User: The target is Spore-associated protein A, from Actinomycetes.

Target sequence: MRTITKTFFAAGVLACGLASALPAQATTAAVDPAGVCGSGFRVIDSHPFKSGSTALGTIYLSYNSSTGKNCVVTVNKTPYTRWMRATLSVQGGATKTDAGEFKSYAGPVILSATNTCVKWGGAWDESPYVWTSGWSHCG

Starting minibinder: QLLFDLEFDSPPVRKGNRETPEAFAQRVQNYARYIESGAGDPDSPEVKVFLARLQRAVKRYEAKGIPLPPEVRRILFGQ

Structure prediction before any mutation:
Amino acid sequence: MRTITKTFFAAGVLACGLASALPAQATTAAVDPAGVCGSGFRVIDSHPFKSGSTALGTIYLSYNSSTGKNCVVTVNKTPYTRWMRATLSVQGGATKTDAGEFKSYAGPVILSATNTCVKWGGAWDESPYVWTSGWSHCG
Amino acid sequence: QLLFDLEFDSPPVRKGNRETPEAFAQRVQNYARYIESGAGDPDSPEVKVFLARLQRAVKRYEAKGIPLPPEVRRILFGQ
Repeated sequence: MRTITKTFFAAGVLACGLASALPAQATTAAVDPAGVCGSGFRVIDSHPFKSGSTALGTIYLSYNSSTGKNCVVTVNKTPYTRWMRATLSVQGGATKTDAGEFKSYAGPVILSATNTCVKWGGAWDESPYVWTSGWSHCG
Repeated sequence: QLLFDLEFDSPPVRKGNRETPEAFAQRVQNYARYIESGAGDPDSPEVKVFLARLQRAVKRYEAKGIPLPPEVRRILFGQ
């Protein structure tokens, strides 16, 4: 039986000084969703999932104007591992999905869609935190 | 509190931020230890939600054909 798995993992990220058992090892570390997609991407749309005032996750759509590529990343805003999904469809073309148990983000899922509409979406956990756009961003 | 501690007992996940079956199995073992120690009340709504989430994860791994260590089903489904 493994009894050593828990305690010393946290010590490796204590550069910020932990006086209060702060979960500083980064389940709250900022994810750059356009950066996850790669060089030249900028966020052009998003869909947040919230429970009351608490942010749970956000689906981001990013675009690279030099390549015509669209990219979806779903970011976990909680410290908890959750089932999550990132999905991107091109009208008249392919659909890509990345789904699984994630601590930080699902994706990136990338498709070229120059002058073509996309449908983008994803999930954080389960209903009601499931969402898909209509066909959009057609230029 | 309880969920925070259980999530942080998992082995680190690095590549793609996707949890591996081994990391998931460790979270299941941590759940079992938590209940067996008496620290968690298996009848509380919070623990029931946590258990249900672990059970759904098992079904998703199985739907993808990803094998899990056999203790996972024993712990989560009473077998």

Model: The structures and outcomes here are computed, not measured, so experiments might show different effects on binding.

User: The first round changes two binder loop residues, E7N and E19N. Glu7 lies against the target's Tyr80 and forms a salt bridge with its Arg82. Glu19 touches the target's Thr81 and Glu101, sharing a backbone hydrogen bond with the latter despite their like charges. What happens?

Model: The pair is computed to be strongly unfavorable, with no reliable binding pose. Asparagine is shorter and uncharged, so losing the Arg82 bridge may contribute. The starting design remains the parent.

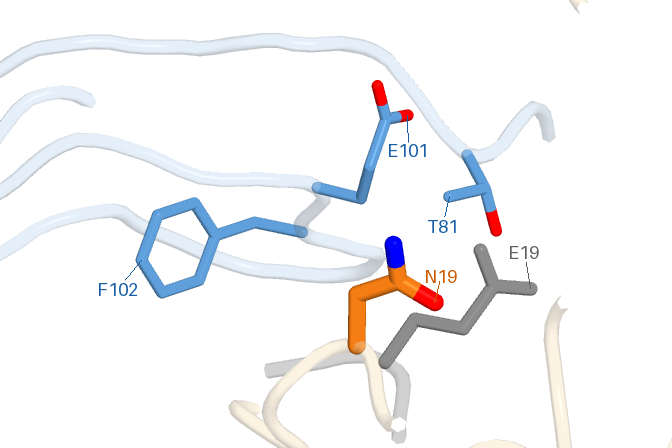
E19N is overlaid on the parent's pose near target Thr81, Glu101 and Phe102, with the old side chain gray, the new one orange and target residues blue. Each close-up shows one of several predicted models, with close polar atoms joined by dashes; the discussion ignores those that don't recur across predictions.

User: What about R56L and K64M in helix 3? Arg56 forms salt bridges with the target's Asp125 and Glu126, and Lys64 hydrogen-bonds to the backbone of its Ala99.

Model: This ranks far worse and cannot be placed with confidence. Neither hydrophobic side chain can replace those polar bonds, which probably leaves the acidic patch without a key partner.

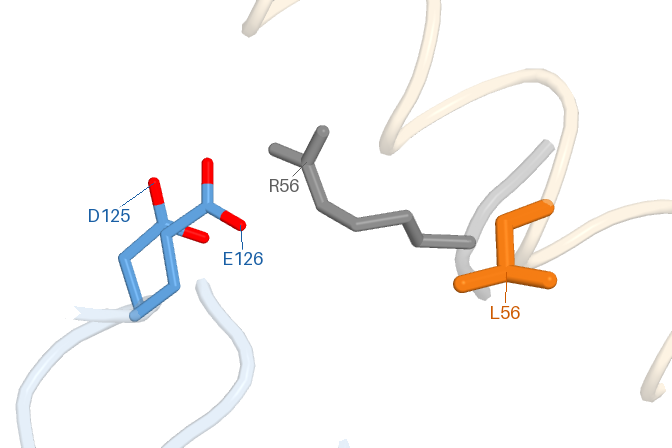
R56L is shown beside target Asp125 and Glu126.

User: Next come E19D and R60Y. Glu19 has its contacts with target Thr81 and Glu101, while Arg60, in helix 3, rests on the target's Trp83 and pairs with its Glu126.

Model: The modelled interaction gets weaker, and the pose is uncertain. Aspartate keeps the charge but shortens the reach, and tyrosine cannot form a salt bridge. Either could matter.

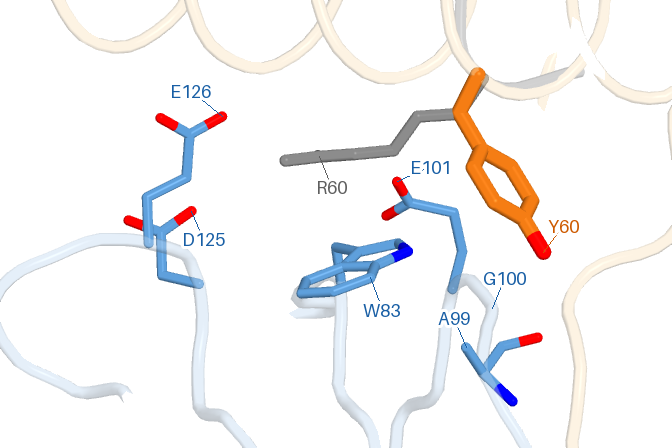
R60Y is overlaid on the parent's pose near target Trp83, Asp125 and Glu126.

User: And E7M with A57L? Glu7 meets target Tyr80 and Arg82, and Ala57, in helix 3, only grazes the target's Glu101.

Model: The variant ranks worse, without a dependable pose. Both changes put hydrophobic side chains near charged target residues, which may be a poor match.

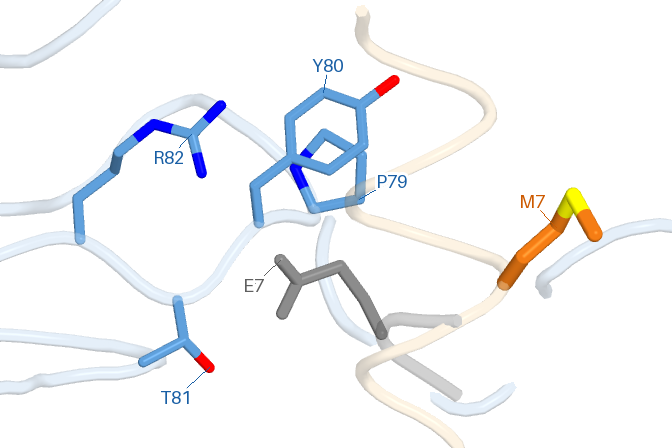
E7M is overlaid on the parent's pose near target Tyr80, Thr81 and Arg82.

User: R14Y and N17K both fall in the binder's long loop. Arg14 has no lasting target contact. Asn17 bonds backbone to backbone with the target's Lys103 and also hydrogen-bonds to its Ser104.

Model: They are predicted to be highly deleterious, and no clear pose emerges. Lysine might disrupt the Ser104 bond and bring a like charge near Lys103, though Tyr14 could contribute too.

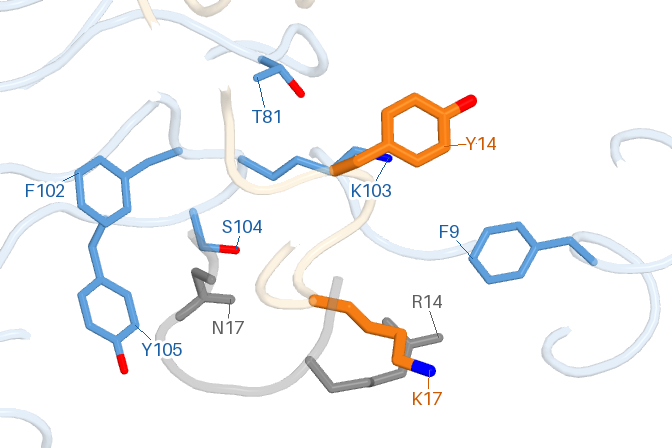
N17K and R14Y are overlaid on the parent's pose near target Lys103, Ser104 and Tyr105.

User: How do R14P, K15N and R53H fare? Neither loop residue holds the target steadily. Arg53, in helix 3, bridges to the target's Asp125 but presses against its like-charged Arg82.

Model: The combination is computed to be favorable and becomes the parent. In a shifted pose, His53 hydrogen-bonds to both Arg82 and Asp125, plausibly easing repulsion. Asn15 bonds to target Asp98 and the Gly107 backbone, while Pro14 makes no steady contact. The binder's Tyr61 and Lys64 also reach target Trp83. No single change can take the credit.

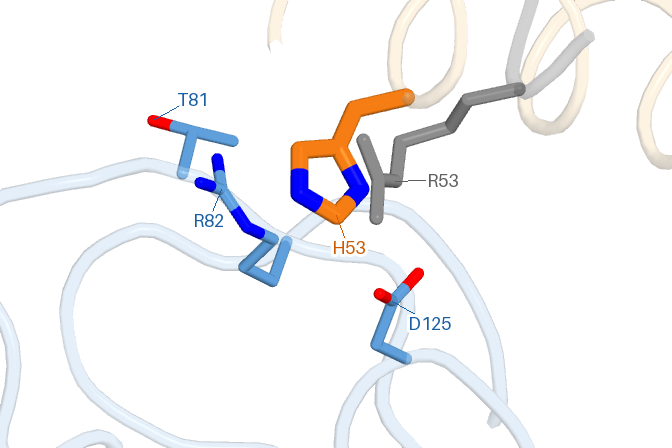
R53H is shown with target Thr81, Arg82 and Asp125.

User: Then E7F and R18Y? Glu7 now only brushes target Trp83 and Ala99. The loop's Arg18 forms a salt bridge with target Asp98, bonds to the Ala99 backbone and lies across Gly100 and Phe102.

Model: The modelled interaction gets much weaker, with no trustworthy pose. Tyrosine might cover Phe102, but it lacks the charge that probably anchors arginine to Asp98.

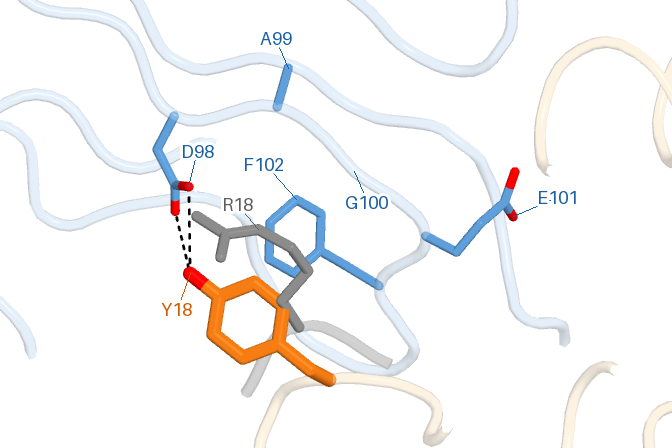
R18Y is shown with target Asp98, Ala99 and Phe102.

User: What of N15Y and H53D? Asn15 hydrogen-bonds to target Asp98 and Gly107, and His53 to target Arg82 and Asp125.

Model: This ranks worse, and its placement is unresolved. Aspartate could suit Arg82 but repel Asp125, and tyrosine may be too bulky to reproduce asparagine's bonds.

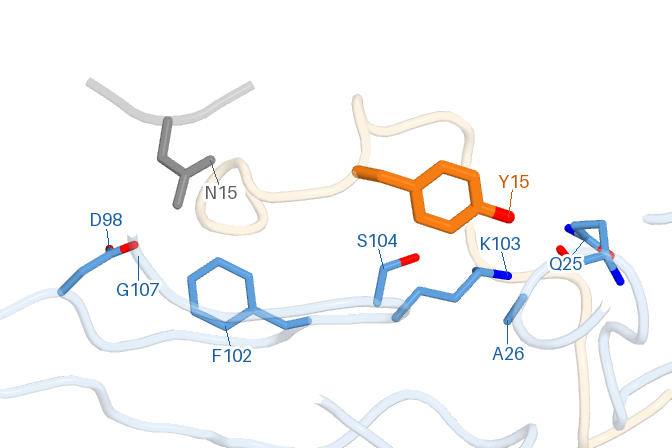
N15Y is overlaid on the parent's pose near target Asp98, Phe102 and Gly107.

User: The next round has A25V and A57D. Ala25, in helix 2, has no steady target contact, and Ala57 sits against the target's Glu101.

Model: The pair is predicted to be beneficial and is carried forward. The contacts do not explain why. Val25 stays off the target, and Asp57 lies beside the like-charged Glu101. As the pose shifts, the binder's Arg27 loses its bridge to Glu101, and Tyr61 and Lys64 leave target Trp83.

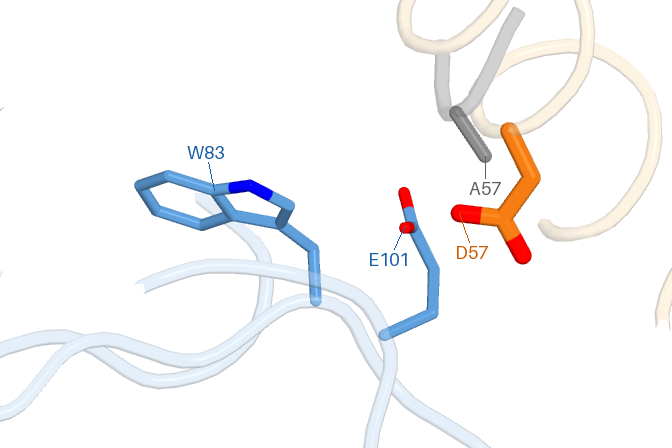
A57D is shown with target Trp83 and Glu101.

User: And F8Q with D9P? Neither loop residue touches the target consistently.

Model: This ranks better and becomes the parent. Neither new residue makes a steady contact, but the pose moves. Binder Gly16 gains backbone hydrogen bonds with target Ser104 and Tyr105, and Asn17 with Lys103, while Asn15 loses its bond to target Gly107. Proline restricts the backbone, so the pair may help shape the loop.

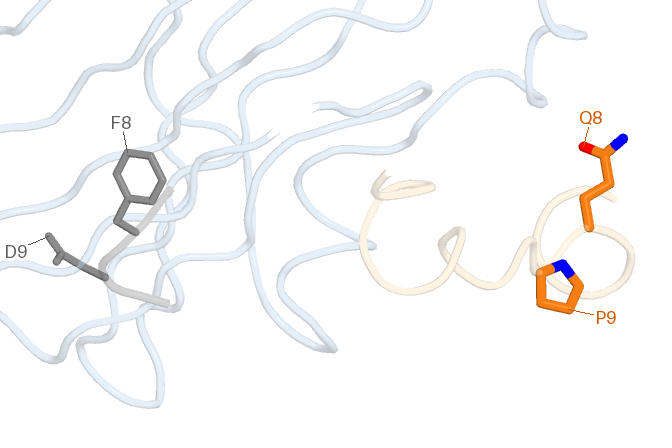
D9P and F8Q are shown with the old binder overlaid on the new pose, with no target residue close enough to draw.

User: What do N15V, R18W and R27Q do? Asn15 now skims target Phe102 and Tyr105, and Arg18 holds target Asp98, Ala99 and Phe102. Arg27, in helix 2, leans on the target's Thr81.

Model: Together they are computed to be very unfavorable, leaving no credible pose. Losing the Asp98 salt bridge is a likely cause, though the other changes may add to it.

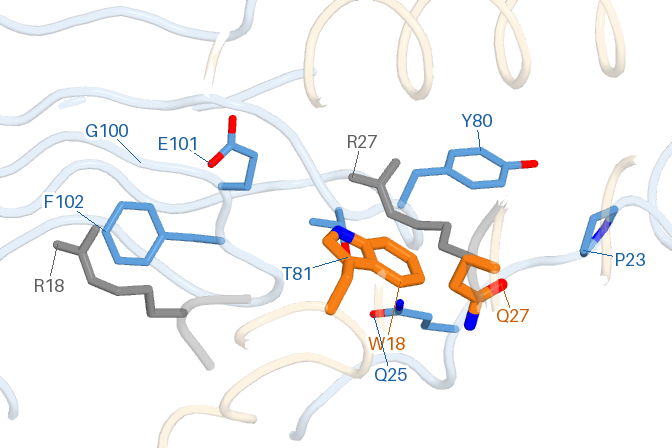
R18W and R27Q are overlaid on the parent's pose near target Thr81, Glu101 and Phe102.

User: Suppose R18Y comes with K64R. Arg18 has the same partners, and Lys64 now forms a salt bridge with the target's Glu101.

Model: The design ranks far worse and finds no settled pose. Since K64R preserves the charge, Arg18 is the likelier loss, although it is not changed alone.

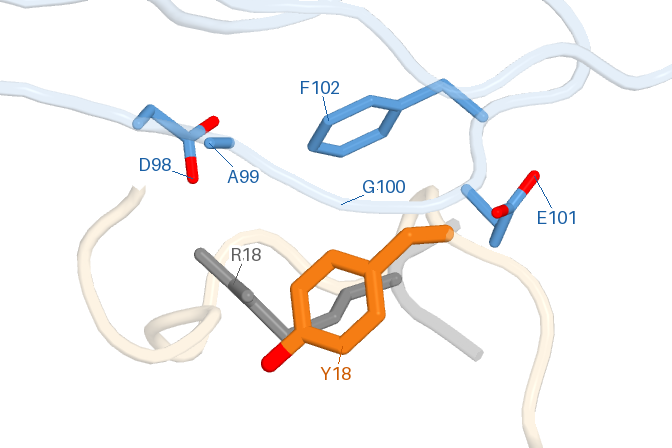
R18Y is shown with target Asp98, Ala99 and Phe102.

User: How about V13L and F50Y? The loop's Val13 has a backbone hydrogen bond to the target's Tyr105, and Phe50, in helix 3, rests against its Tyr80.

Model: The modelled interaction gets much stronger, making this the parent. Both new residues keep those contacts. The pose shifts so that binder Leu3 meets target Pro79, while Glu7 lies against target Tyr80 and bonds to the Thr81 backbone. These slightly larger side chains may seat the binder better, but their effects cannot be separated.

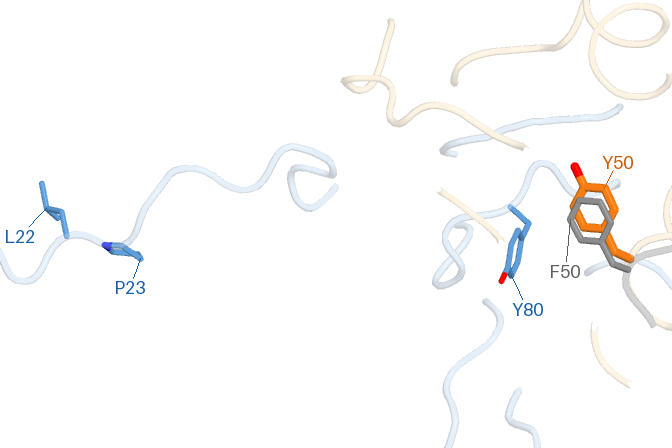
F50Y is shown with target Leu22, Pro23 and Tyr80.

User: Next are E7F and E19T. Besides touching target Tyr80, Glu7 now hydrogen-bonds to Thr81 and pairs with Lys103. Glu19 lies along target Thr81 and Glu101, with its backbone bond to the latter.

Model: They are predicted to be strongly deleterious, and the pose is unreliable. Phenylalanine offers neither side-chain hydrogen bonds nor charge, and branched threonine may fit poorly where glutamate extends along the surface.

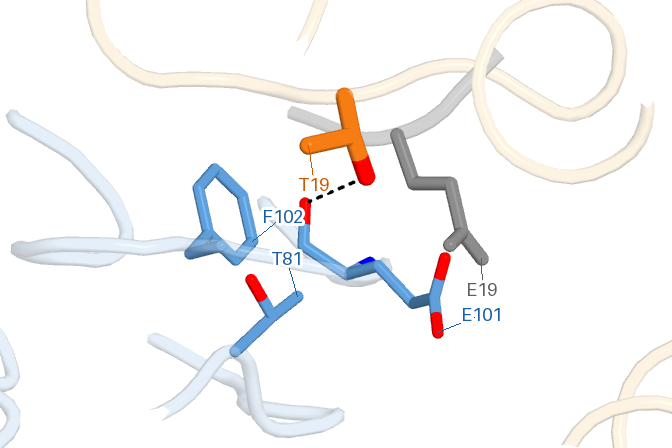
E19T is shown with target Thr81, Glu101 and Phe102.

User: And P12W with E19Y? The loop's Pro12 nestles against target Ala29 and Val31, and Glu19 still meets target Thr81 and Glu101.

Model: This ranks much worse, with no convincing placement. Large rings may crowd these sites, and removing proline could loosen the loop.

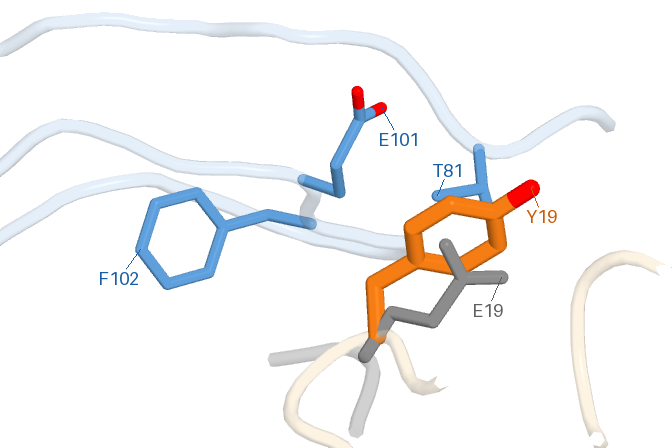
E19Y is shown with target Thr81, Glu101 and Phe102.

User: What happens with L13K, R56Q and Y61N? Leu13 bonds through its backbone to target Tyr105, and Arg56 bridges to target Asp125 and Glu126. Tyr61, in helix 3, touches target Glu101.

Model: The modelled interaction gets much weaker. In a shifted pose, Lys13 loses its contact, Gln56 has only a hydrogen bond to Glu126, and Asn61 bonds to Glu101. Binder Asn17 gains contact with Tyr105, but Leu3, Gln8 and Pro12 lose target Pro79, Lys103 and Val31, respectively. The new bonds apparently cannot offset the lost salt bridges and loop contacts.

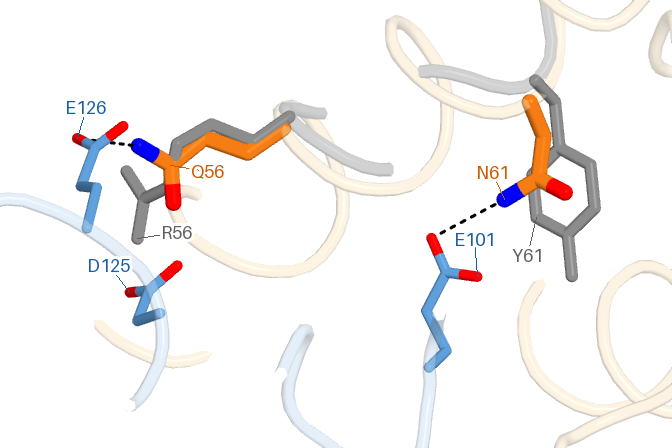
R56Q and Y61N are shown near target Glu101, Asp125 and Glu126, with the old binder overlaid on the new pose.

User: Consider N15I, H53R and D57A. Asn15 lightly touches target Phe102 and Tyr105. His53 bonds to target Arg82 and Asp125 and contacts Trp124, while Asp57 adjoins target Glu101.

Model: The set is computed to be highly unfavorable. Ile15 rests on Tyr105, Ala57 hardly reaches Glu101, and Arg53 bridges to Asp125 but again faces Arg82's positive charge. The same contacts of binder Leu3, Gln8 and Pro12 disappear. The result fits a preference for His53 and Asp57 without isolating either.

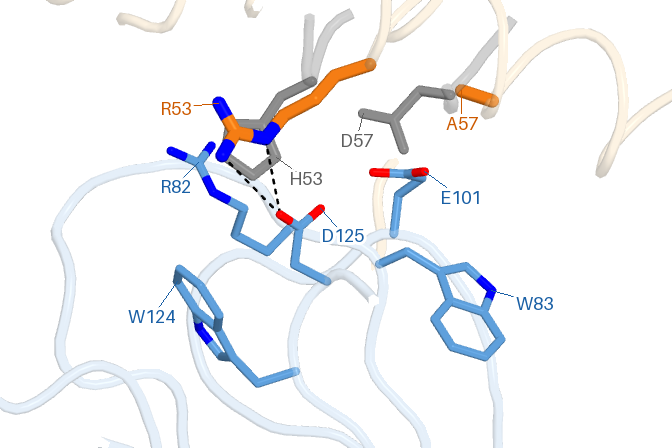
H53R and D57A are shown with target Arg82, Glu101, Trp124 and Asp125.

User: What about L3G and R60Q? Leu3, in helix 1, covers target Pro79 and Tyr80. Arg60 lies on target Trp83 and holds Asp125 through a salt bridge and a hydrogen bond to its backbone.

Model: The variant ranks far worse and lacks a well-defined pose. Glycine removes hydrophobic contact and may destabilize the helix, while glutamine gives up the charge suited to Asp125.

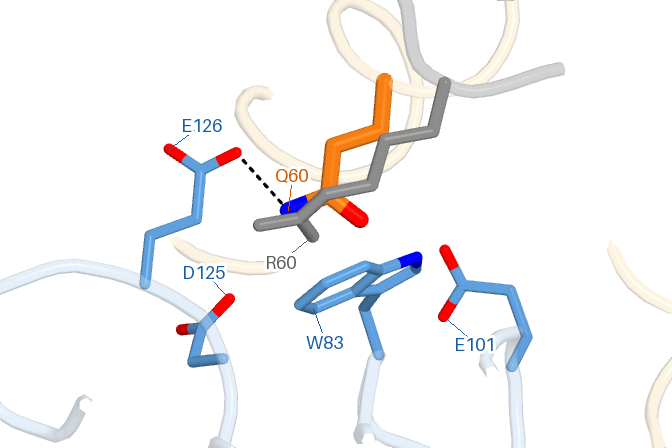
R60Q is shown with target Trp83, Asp125 and Glu126.

User: And E7K with R18S? Glu7 engages target Tyr80, Thr81 and Lys103, and Arg18 engages target Asp98, Ala99 and Phe102.

Model: The pair is predicted to be severely deleterious, with no dependable pose. Lys7 would bring a like charge toward Lys103, and serine is uncharged and probably too short to reach Asp98. The parent stays.

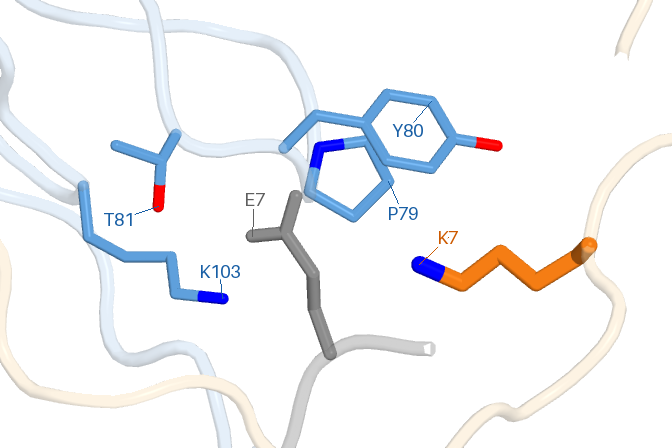
E7K is overlaid on the parent's pose near target Tyr80, Thr81 and Lys103.

User: Which design is best overall?

Model: The parent from round 13 ranks far better than the start and has a confidently predicted interface. It carries F8Q, D9P, V13L, R14P, K15N, A25V, F50Y, R53H and A57D.

Its sequence: QLLFDLEQPSPPLPNGNRETPEAFVQRVQNYARYIESGAGDPDSPEVKVYLAHLQRDVKRYEAKGIPLPPEVRRILFGQ

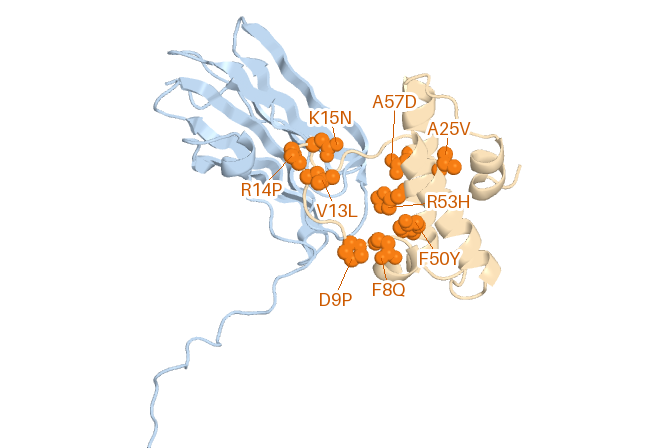
The whole final complex has the target in pale blue, the binder in pale orange and the changed side chains as orange spheres.

User: So what does this target want from a binder?

Model: The predictions favor a loop whose backbone pairs with target Glu101 and Lys103 through Tyr105, with Pro12 against target Ala29 and Val31. Along that loop, they favor Glu7 for target Thr81 and Lys103, Asn17 for Ser104, Arg18 for Asp98 and Phe102, and Glu19 along Thr81 and Glu101.

In the helices, they favor hydrophobic or aromatic side chains, Leu3 and Tyr50, at the target's Pro79 and Tyr80 patch. Long positive side chains, Arg56, Arg60 and Lys64, suit the acidic target residues Glu126, Asp125 and Glu101. Binder His53 seems to suit the mixed charges of target Arg82 and Asp125 by hydrogen-bonding to both.

They disfavor removing those salt bridges, putting a full charge at binder position 53, or adding bulky rings at positions 7, 12, 15, 18 and 19. Every variant replacing Glu7, Arg18 or Glu19 ranks worse. Because changes always come in groups, these preferences for individual positions remain inferences.